# Mutating a nanobody against a bacterial globin

Target, a globin from an Alphaproteobacteria bacterium: MNLDPAEKAVLRDSFAALQPYAEQASVEFYETLFELDPRLRGLFRDDLQGQGMRFMTALGLVVGLLDDPQRLQRRLQDLGRAHAAFGLTAQDYQTMSEAFYITLRQTLGPELAPEAGRAWRRAFTMMCEAMLAAGRD

Starting nanobody: QVQLVESGGGLVQAGGSLRLSCAASGSLRSFGIIGWYRQAPGKERELVAAINISTPQTYYADSVKGRFTISRDNAKNTVYLQMNSLKPEDTAVYYCAATGLFDADLYWGQGTQVTVSS

Modelled complex:
Amino acid sequence: MNLDPAEKAVLRDSFAALQPYAEQASVEFYETLFELDPRLRGLFRDDLQGQGMRFMTALGLVVGLLDDPQRLQRRLQDLGRAHAAFGLTAQDYQTMSEAFYITLRQTLGPELAPEAGRAWRRAFTMMCEAMLAAGRD
Amino acid sequence: QVQLVESGGGLVQAGGSLRLSCAASGSLRSFGIIGWYRQAPGKERELVAAINISTPQTYYADSVKGRFTISRDNAKNTVYLQMNSLKPEDTAVYYCAATGLFDADLYWGQGTQVTVSS
Repeated sequence: MNLDPAEKAVLRDSFAALQPYAEQASVEFYETLFELDPRLRGLFRDDLQGQGMRFMTALGLVVGLLDDPQRLQRRLQDLGRAHAAFGLTAQDYQTMSEAFYITLRQTLGPELAPEAGRAWRRAFTMMCEAMLAAGRD
Repeated sequence: QVQLVESGGGLVQAGGSLRLSCAASGSLRSFGIIGWYRQAPGKERELVAAINISTPQTYYADSVKGRFTISRDNAKNTVYLQMNSLKPEDTAVYYCAATGLFDADLYWGQGTQVTVSS
């Protein structure tokens, strides 16, 4: 996992700014995701608020380990193995990345750094690569 | 709060079979995946098999493919692990665990001992 310091700062700042709105943002994320790809609805729990808070906790893990890439890789591998039976594809992760960025932009508006879209897309790509590789182990 | 209870462990000779059960106190549909993990003495817990509660998808570790079969009975809120052709290397405490999509935490049962003698 190899993000530059500016990308890490954008991820930390935007994630911190999102935290006061986490429950609302979680619901908006899943609504946006299901608008982008209705097929994905079958992979989620009925309780979207509860499911969303767990998703935010998982993103918090990633953001919290940005300066410890070996530990981050290991934790993403563990997460990927635990999720192997969901059958997620790289396209599914790209759709999730888009839904998250739309949610982030809607929640933070002009407070969102212009580079945030690129930084979060790159972060999701790195997560996707680590999680999919672990699911094959 | 959902509880998972494992049963079916025991002592068996190499080449034998056991069937483990994981009973959930609530609806299995509260989770996306139920998996079986195992932990041998001195080793880390490892995923053995997992099943999607809503679709036919399953997962098996390479070390158990062709020997173990995971299945579910949603009406009974129960997931099963049929373990055939058991080897001494399969000796471990077996845990049932549940998770949702992107859930960073797993919800563990208490474990059931499987001992395979040579």

The target site combines helices and loops. It offers hydrophobic side chains (Phe44, Phe55, Leu79, Phe86, Leu88, Met96), polar or charged ones (Tyr30, Arg45, Gln51, Arg54, His83), and loop backbone capable of hydrogen bonding.

Every structure and every effect on binding described here comes from computation, not experiment. Each trial mutates the parent sequence, meaning the best design so far. Numbering is sequential along each chain, and residues belong to the binder unless assigned to the target.

## Trial 1: S30A, L101Y, D103L

These mutations are predicted to weaken binding. They remove a hydroxyl from CDR1, the first binding loop, and give CDR3 an extra ring and one less charge. Neither this variant nor the starting design can be placed reliably on the target, so contacts offer no explanation.

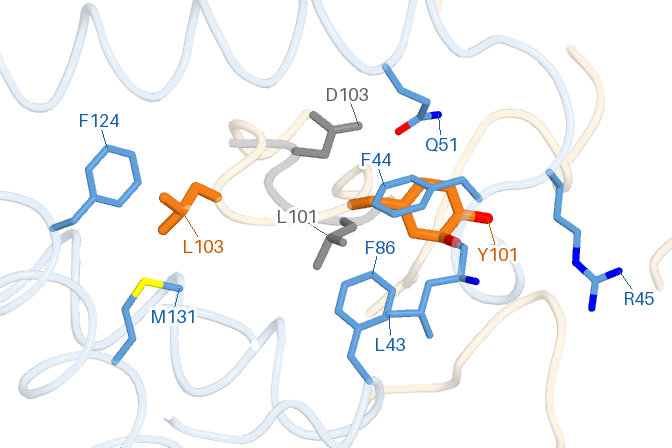
L101Y and D103L near target Phe44, Gln51 and Phe86, with old side chains gray, new ones orange and target residues blue. Throughout, dashed lines are the polar contacts of just the one model drawn; only those that persist from model to model count as bonds in the text.

## Trial 2: A50I, N52D, Y59K

Adding a branched side chain and two charges to CDR2 is also predicted to weaken binding. The binding geometry remains uncertain, leaving the cause unknown, and the starting design stays the parent sequence.

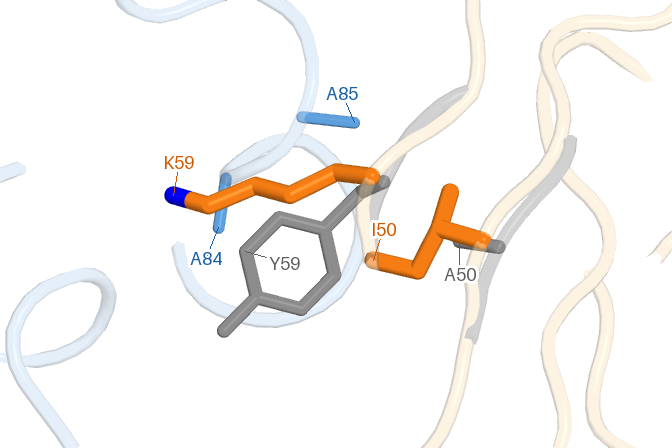
Y59K and A50I near target Ala84 and Ala85, with the old binder superimposed on the new pose.

## Trial 3: G32N, Q57N, L101F

Together, these mutations are predicted to strengthen binding greatly, and a defined interface emerges. In CDR3, Phe101 lies against target Tyr30, Phe44, Phe86, Leu88 and Met96, a largely hydrophobic cluster well suited to an aromatic ring. Asn32 in CDR1 touches target Phe86, whose backbone forms a hydrogen bond with Asn57 in CDR2. Their contributions cannot be separated, and all three carry forward.

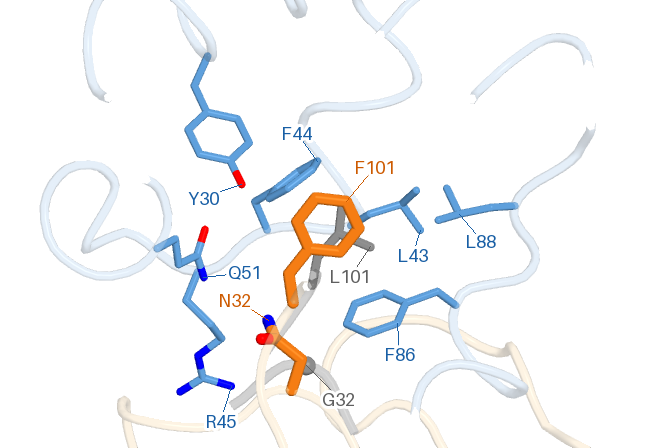
L101F and G32N near target Tyr30, Phe44, Phe86 and Leu88.

## Trial 4: I53V, F101L, D103T

Weaker binding is predicted for this set. Leu101 keeps target Phe44 and Phe86 but misses the rest of the cluster, while Val53 in CDR2 only grazes target Arg45. Thr103 meets target Arg54 as aspartate did, without the complementary charge. Reduced packing is a plausible cause, and the parent sequence stands.

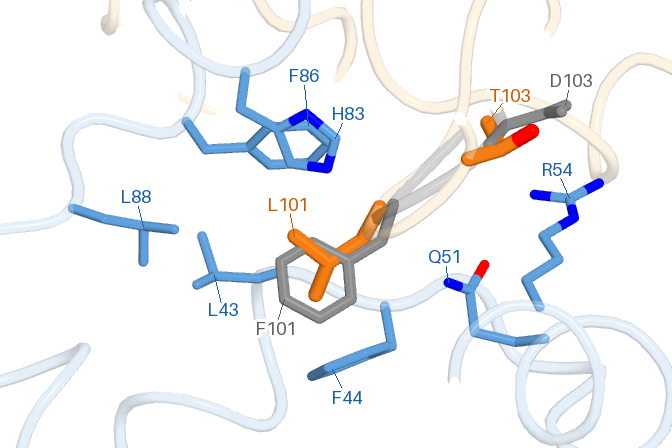
F101L and D103T near target Phe44, Arg54 and Phe86.

## Trial 5: I33V, F102W

This pair is predicted to strengthen binding. In CDR3, Trp102 keeps phenylalanine's contacts, including target Phe55, Leu79 and Met96, and its larger ring also reaches target Arg54 and Ala58. It may fill the site more completely. Val33 in CDR1 gives up target His83, while Asn52 gains a hydrogen bond to the backbone of target Ala85. Both mutations enter the parent sequence.

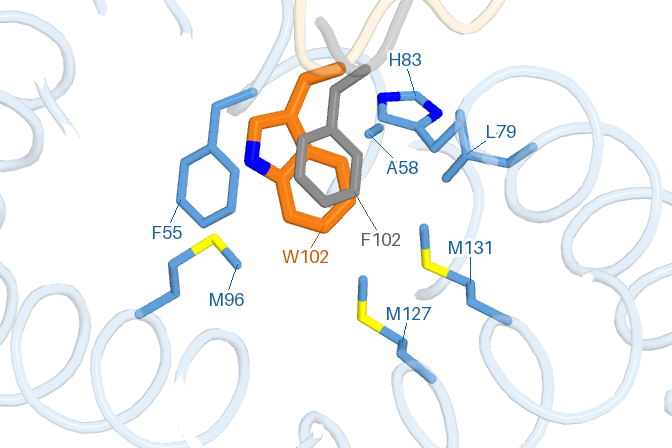
F102W among target Phe55, Ala58, Leu79 and Met96.

## Trial 6: G100L, F101T, D103E

These CDR3 mutations are predicted to strengthen binding, and all are kept. Where glycine made only glancing contacts, Leu100 rests on target Arg54 and forms a backbone hydrogen bond to target His83. Thr101 gives up target Leu88 and Met96 but gains a backbone hydrogen bond to target Arg54. Glu103 loses aspartate's salt bridge to that arginine.

Trp102 now contacts target Phe44, Phe86 and Leu88 and hydrogen-bonds to target Tyr30. One interpretation is that a smaller residue at 101 lets tryptophan take over the hydrophobic cluster. Asn52 also gains a hydrogen bond to the backbone of target Phe86.

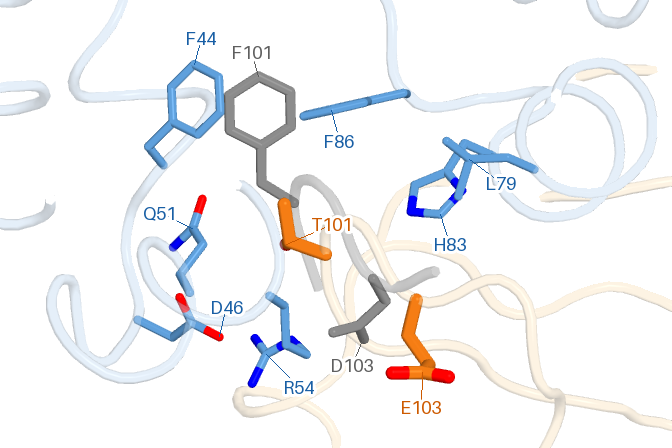
F101T and D103E near target Phe44, Gln51, Arg54 and His83.

## Trial 7: L100Y, T101F

Placing aromatic rings at both positions is predicted to weaken binding. Phe101 regains target Leu88 and Met96, but positions 100 and 101 lose their backbone hydrogen bonds, and Asn52 loses its bond to target Phe86. The extra packing apparently fails to repay these losses, so the parent sequence is unchanged.

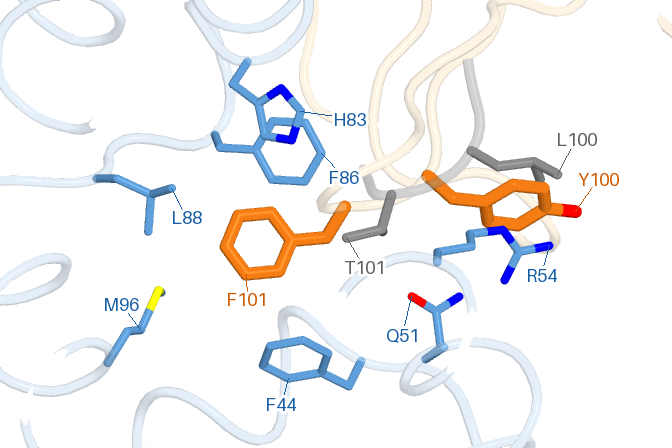
T101F and L100Y near target Arg54, His83, Leu88 and Met96.

## Trial 8: R29S, V33I, T101F

This combination is predicted to weaken binding sharply and is discarded. Position 29 in CDR1 only brushes target Asp46 with either side chain. Ile33 and Phe101 both broaden their packing, and the backbone bond to target Arg54 survives. However, Asn52 loses its hydrogen bonds to target Ala85 and Phe86, suggesting that added bulk disturbs the fit against this target loop.

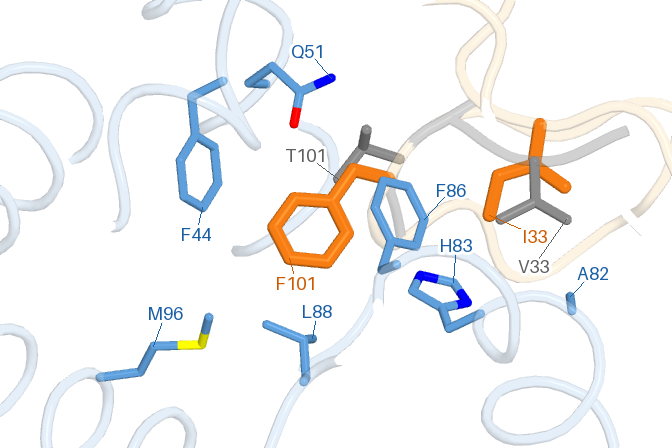
T101F and V33I near target Phe44, His83 and Phe86.

## Trial 9: N52D, S54A, A104V

Much weaker binding is predicted, with no dependable placement on the target. In the parent sequence, which is retained, Asn52 bonds to the target backbone, Ser54 touches target Arg45, and Ala104 touches target Leu79. Aspartate lacks asparagine's hydrogen-bond donor, which could matter, although either accompanying mutation could also be responsible.

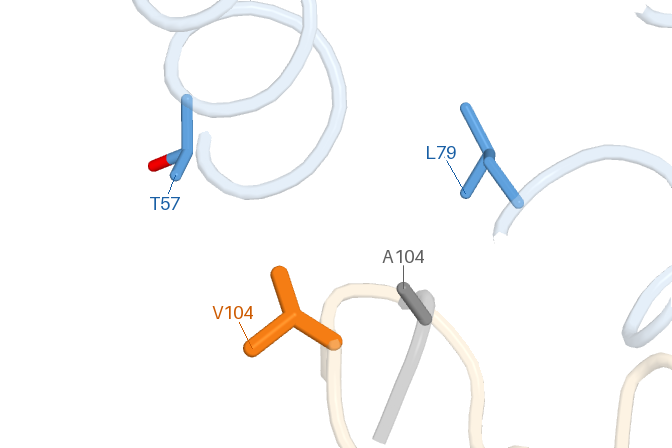
A104V near target Thr57 and Leu79, with the variant superimposed on the earlier design's pose.

## Trial 10: T55Y, L100K

These mutations are predicted to weaken binding greatly and are dropped. In CDR2, Tyr55 turns a marginal contact with target Gly42 and Leu43 into packing and hydrogen bonds to their backbone. Lys100, however, loses leucine's packing against target Arg54 and the backbone bond to target His83. A positive charge beside arginine may cost more than the new contacts provide.

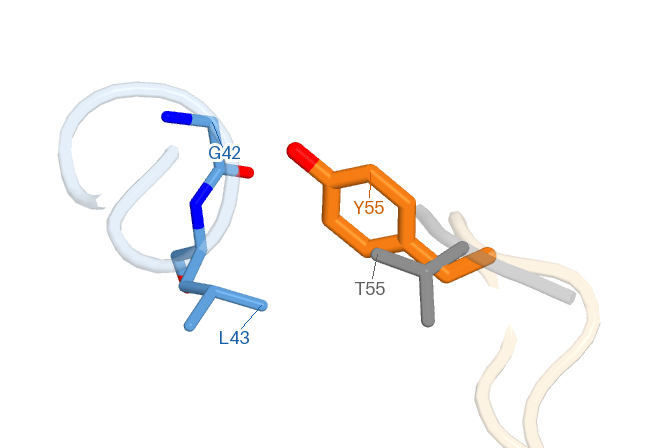
T55Y beside target Gly42 and Leu43.

## Trial 11: L100N, T101I

Predicted binding weakens markedly with this pair. Asn100 still meets target Arg54, and Ile101 lies against target Phe44, His83 and Phe86, but neither keeps its backbone hydrogen bond. Side chains can influence such bonds by changing how a loop sits, as may happen here. Neither mutation is kept.

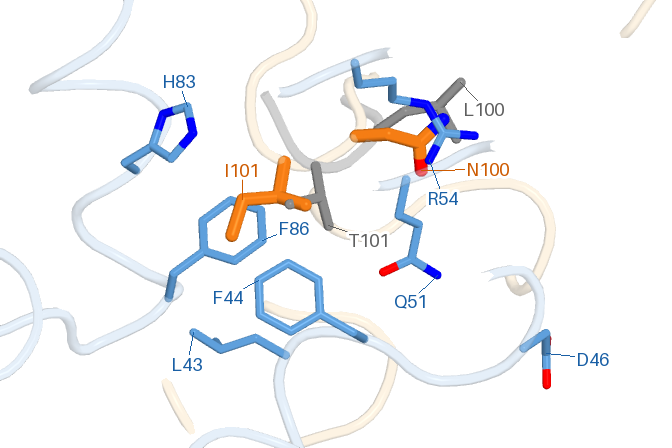
T101I and L100N near target Phe44, Arg54, His83 and Phe86.

## Trial 12: N52F, L100F, T101D

This set is predicted to weaken binding severely and is not adopted. The variant has no reliable geometry, so any explanation rests on the old contacts. Phe52 lacks the amide that bonds to the target backbone, and Asp101 would bring a charge against target Phe44 and Phe86.

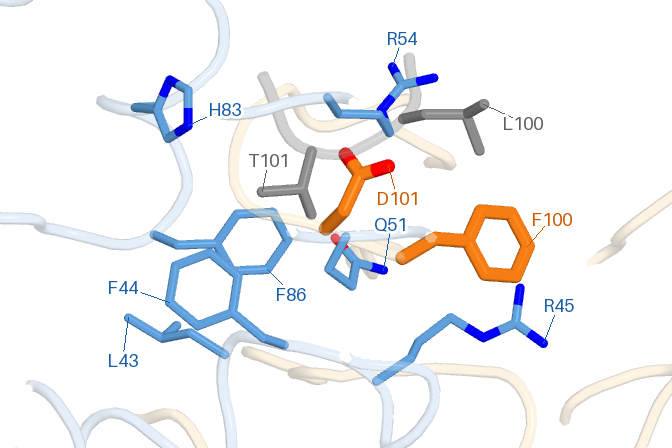
T101D and L100F near target Phe44, Arg54 and Phe86.

## Trial 13: N32L, L106Y

Changing these CDR1 and CDR3 residues is predicted to weaken binding greatly, leaving the pose uncertain. The parent sequence, which stays, places Asn32 against target Phe86 and Leu106 against target Ala82. Lost polarity or added bulk might be responsible, but the contacts do not settle the matter.

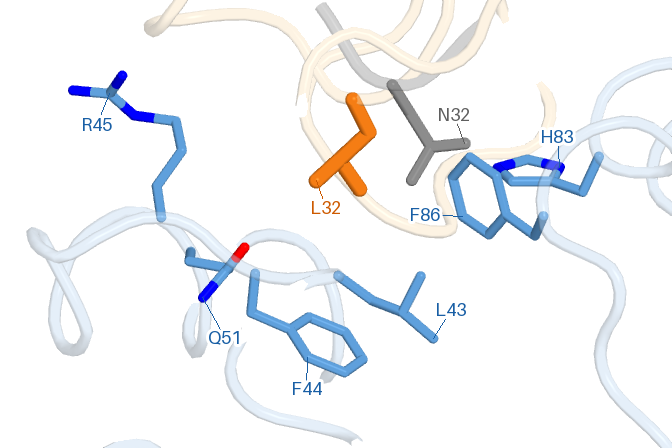
N32L near target Leu43, Phe44 and Phe86.

## Trial 14: T101A, W102F

Shrinking both side chains is predicted to weaken binding. Ala101 keeps its backbone bond but loses target Phe44 and Gln51. Phe102 retains most of tryptophan's packing, yet has no ring NH to bond with target Tyr30. These losses plausibly explain why the parent sequence remains ahead.

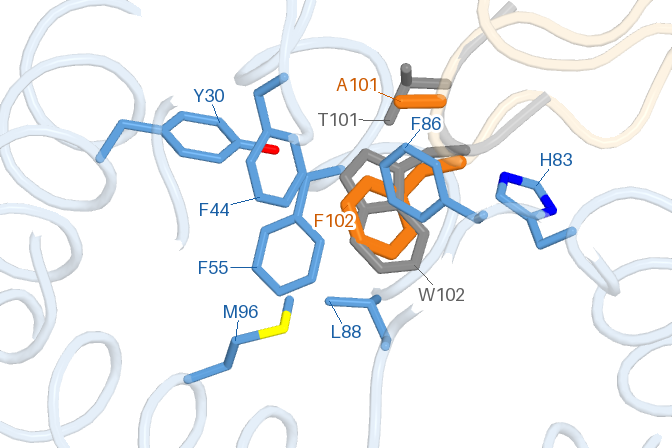
W102F and T101A near target Tyr30, Phe44, Phe55 and Phe86.

## Trial 15: T101S, W102S

With serine at both positions, binding is predicted to weaken drastically, and no trustworthy pose remains. Serine preserves threonine's hydroxyl but cannot replace tryptophan's broad surface, probably leaving the target's hydrophobic cluster uncovered. The pair is discarded.

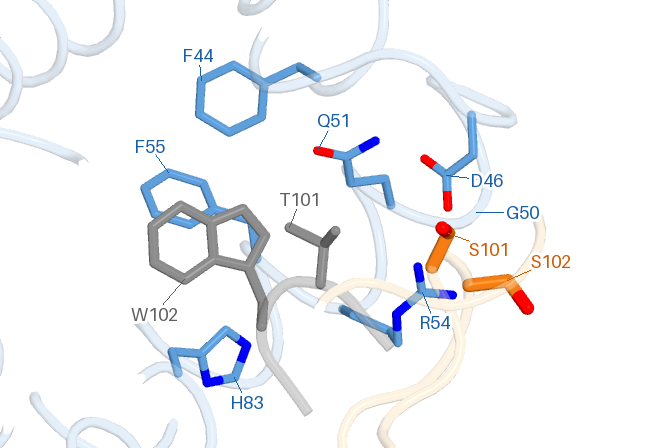
W102S and T101S near target Phe44, Arg54 and Phe55, with the variant superimposed on the earlier design's pose.

## Trial 16: T101V, W102F, E103D

These mutations are predicted to weaken binding greatly and are not kept. Valine resembles threonine in shape, yet Val101 loses target Gln51 and the backbone bond to target Arg54. Hydrogen bonds from position 102 to target Tyr30 and from Asn52 to target Phe86 also disappear. Gains elsewhere, including Asp103 against target Arg54, apparently do not compensate.

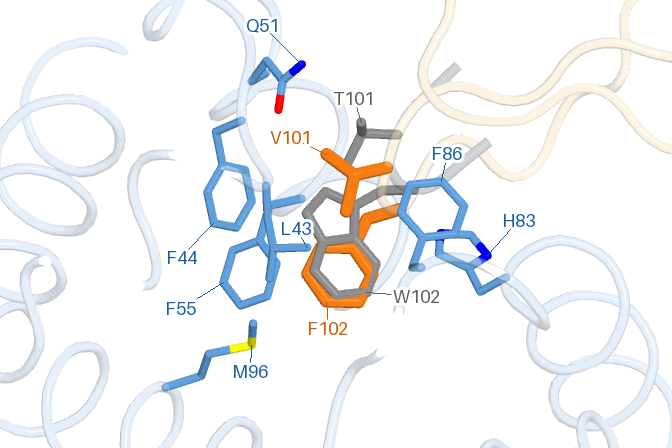
W102F and T101V near target Phe44, Gln51, Phe55 and Met96.

## The resulting design

The best design comes from trial 6 and is predicted to bind far more strongly than the start, with moderate confidence in its modelled interface. It carries G32N, I33V, Q57N, G100L, L101T, F102W and D103E.

Final sequence: QVQLVESGGGLVQAGGSLRLSCAASGSLRSFNVIGWYRQAPGKERELVAAINISTPNTYYADSVKGRFTISRDNAKNTVYLQMNSLKPEDTAVYYCAATLTWEADLYWGQGTQVTVSS

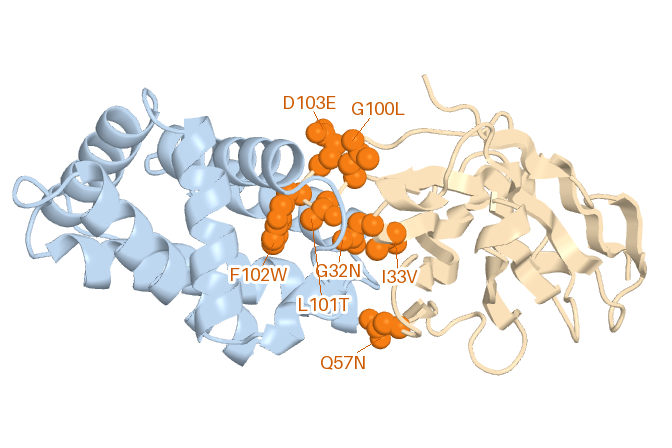
The whole final complex, with the target pale blue, the binder pale orange and side chains that differ from the start as orange spheres.

## What this target wants from a binder

Because every trial combines mutations, preferences at single positions are inferences. The predictions favor an interface centered on CDR3, with a large aromatic residue at 102. Tryptophan both covers the hydrophobic cluster and bonds to target Tyr30. Beside it, they favor small, polar threonine at 101 and aliphatic leucine at 100, whose backbones bond to target Arg54 and His83, respectively. A salt bridge from position 103 appears dispensable.

Around this core, the favored arrangement has Asn52's amide on the backbone of target Ala85 and Phe86, with compact Asn32 and Val33 against the same loop. Nonpolar Ala104 and Leu106 cover target Leu79 and Ala82.

The predictions disfavor combinations that shrink Trp102, replace Thr101 beside it, remove the amide at 32 or 52, or put a positive charge at 100. Above all, they discourage adding packing at the expense of the core backbone hydrogen bonds.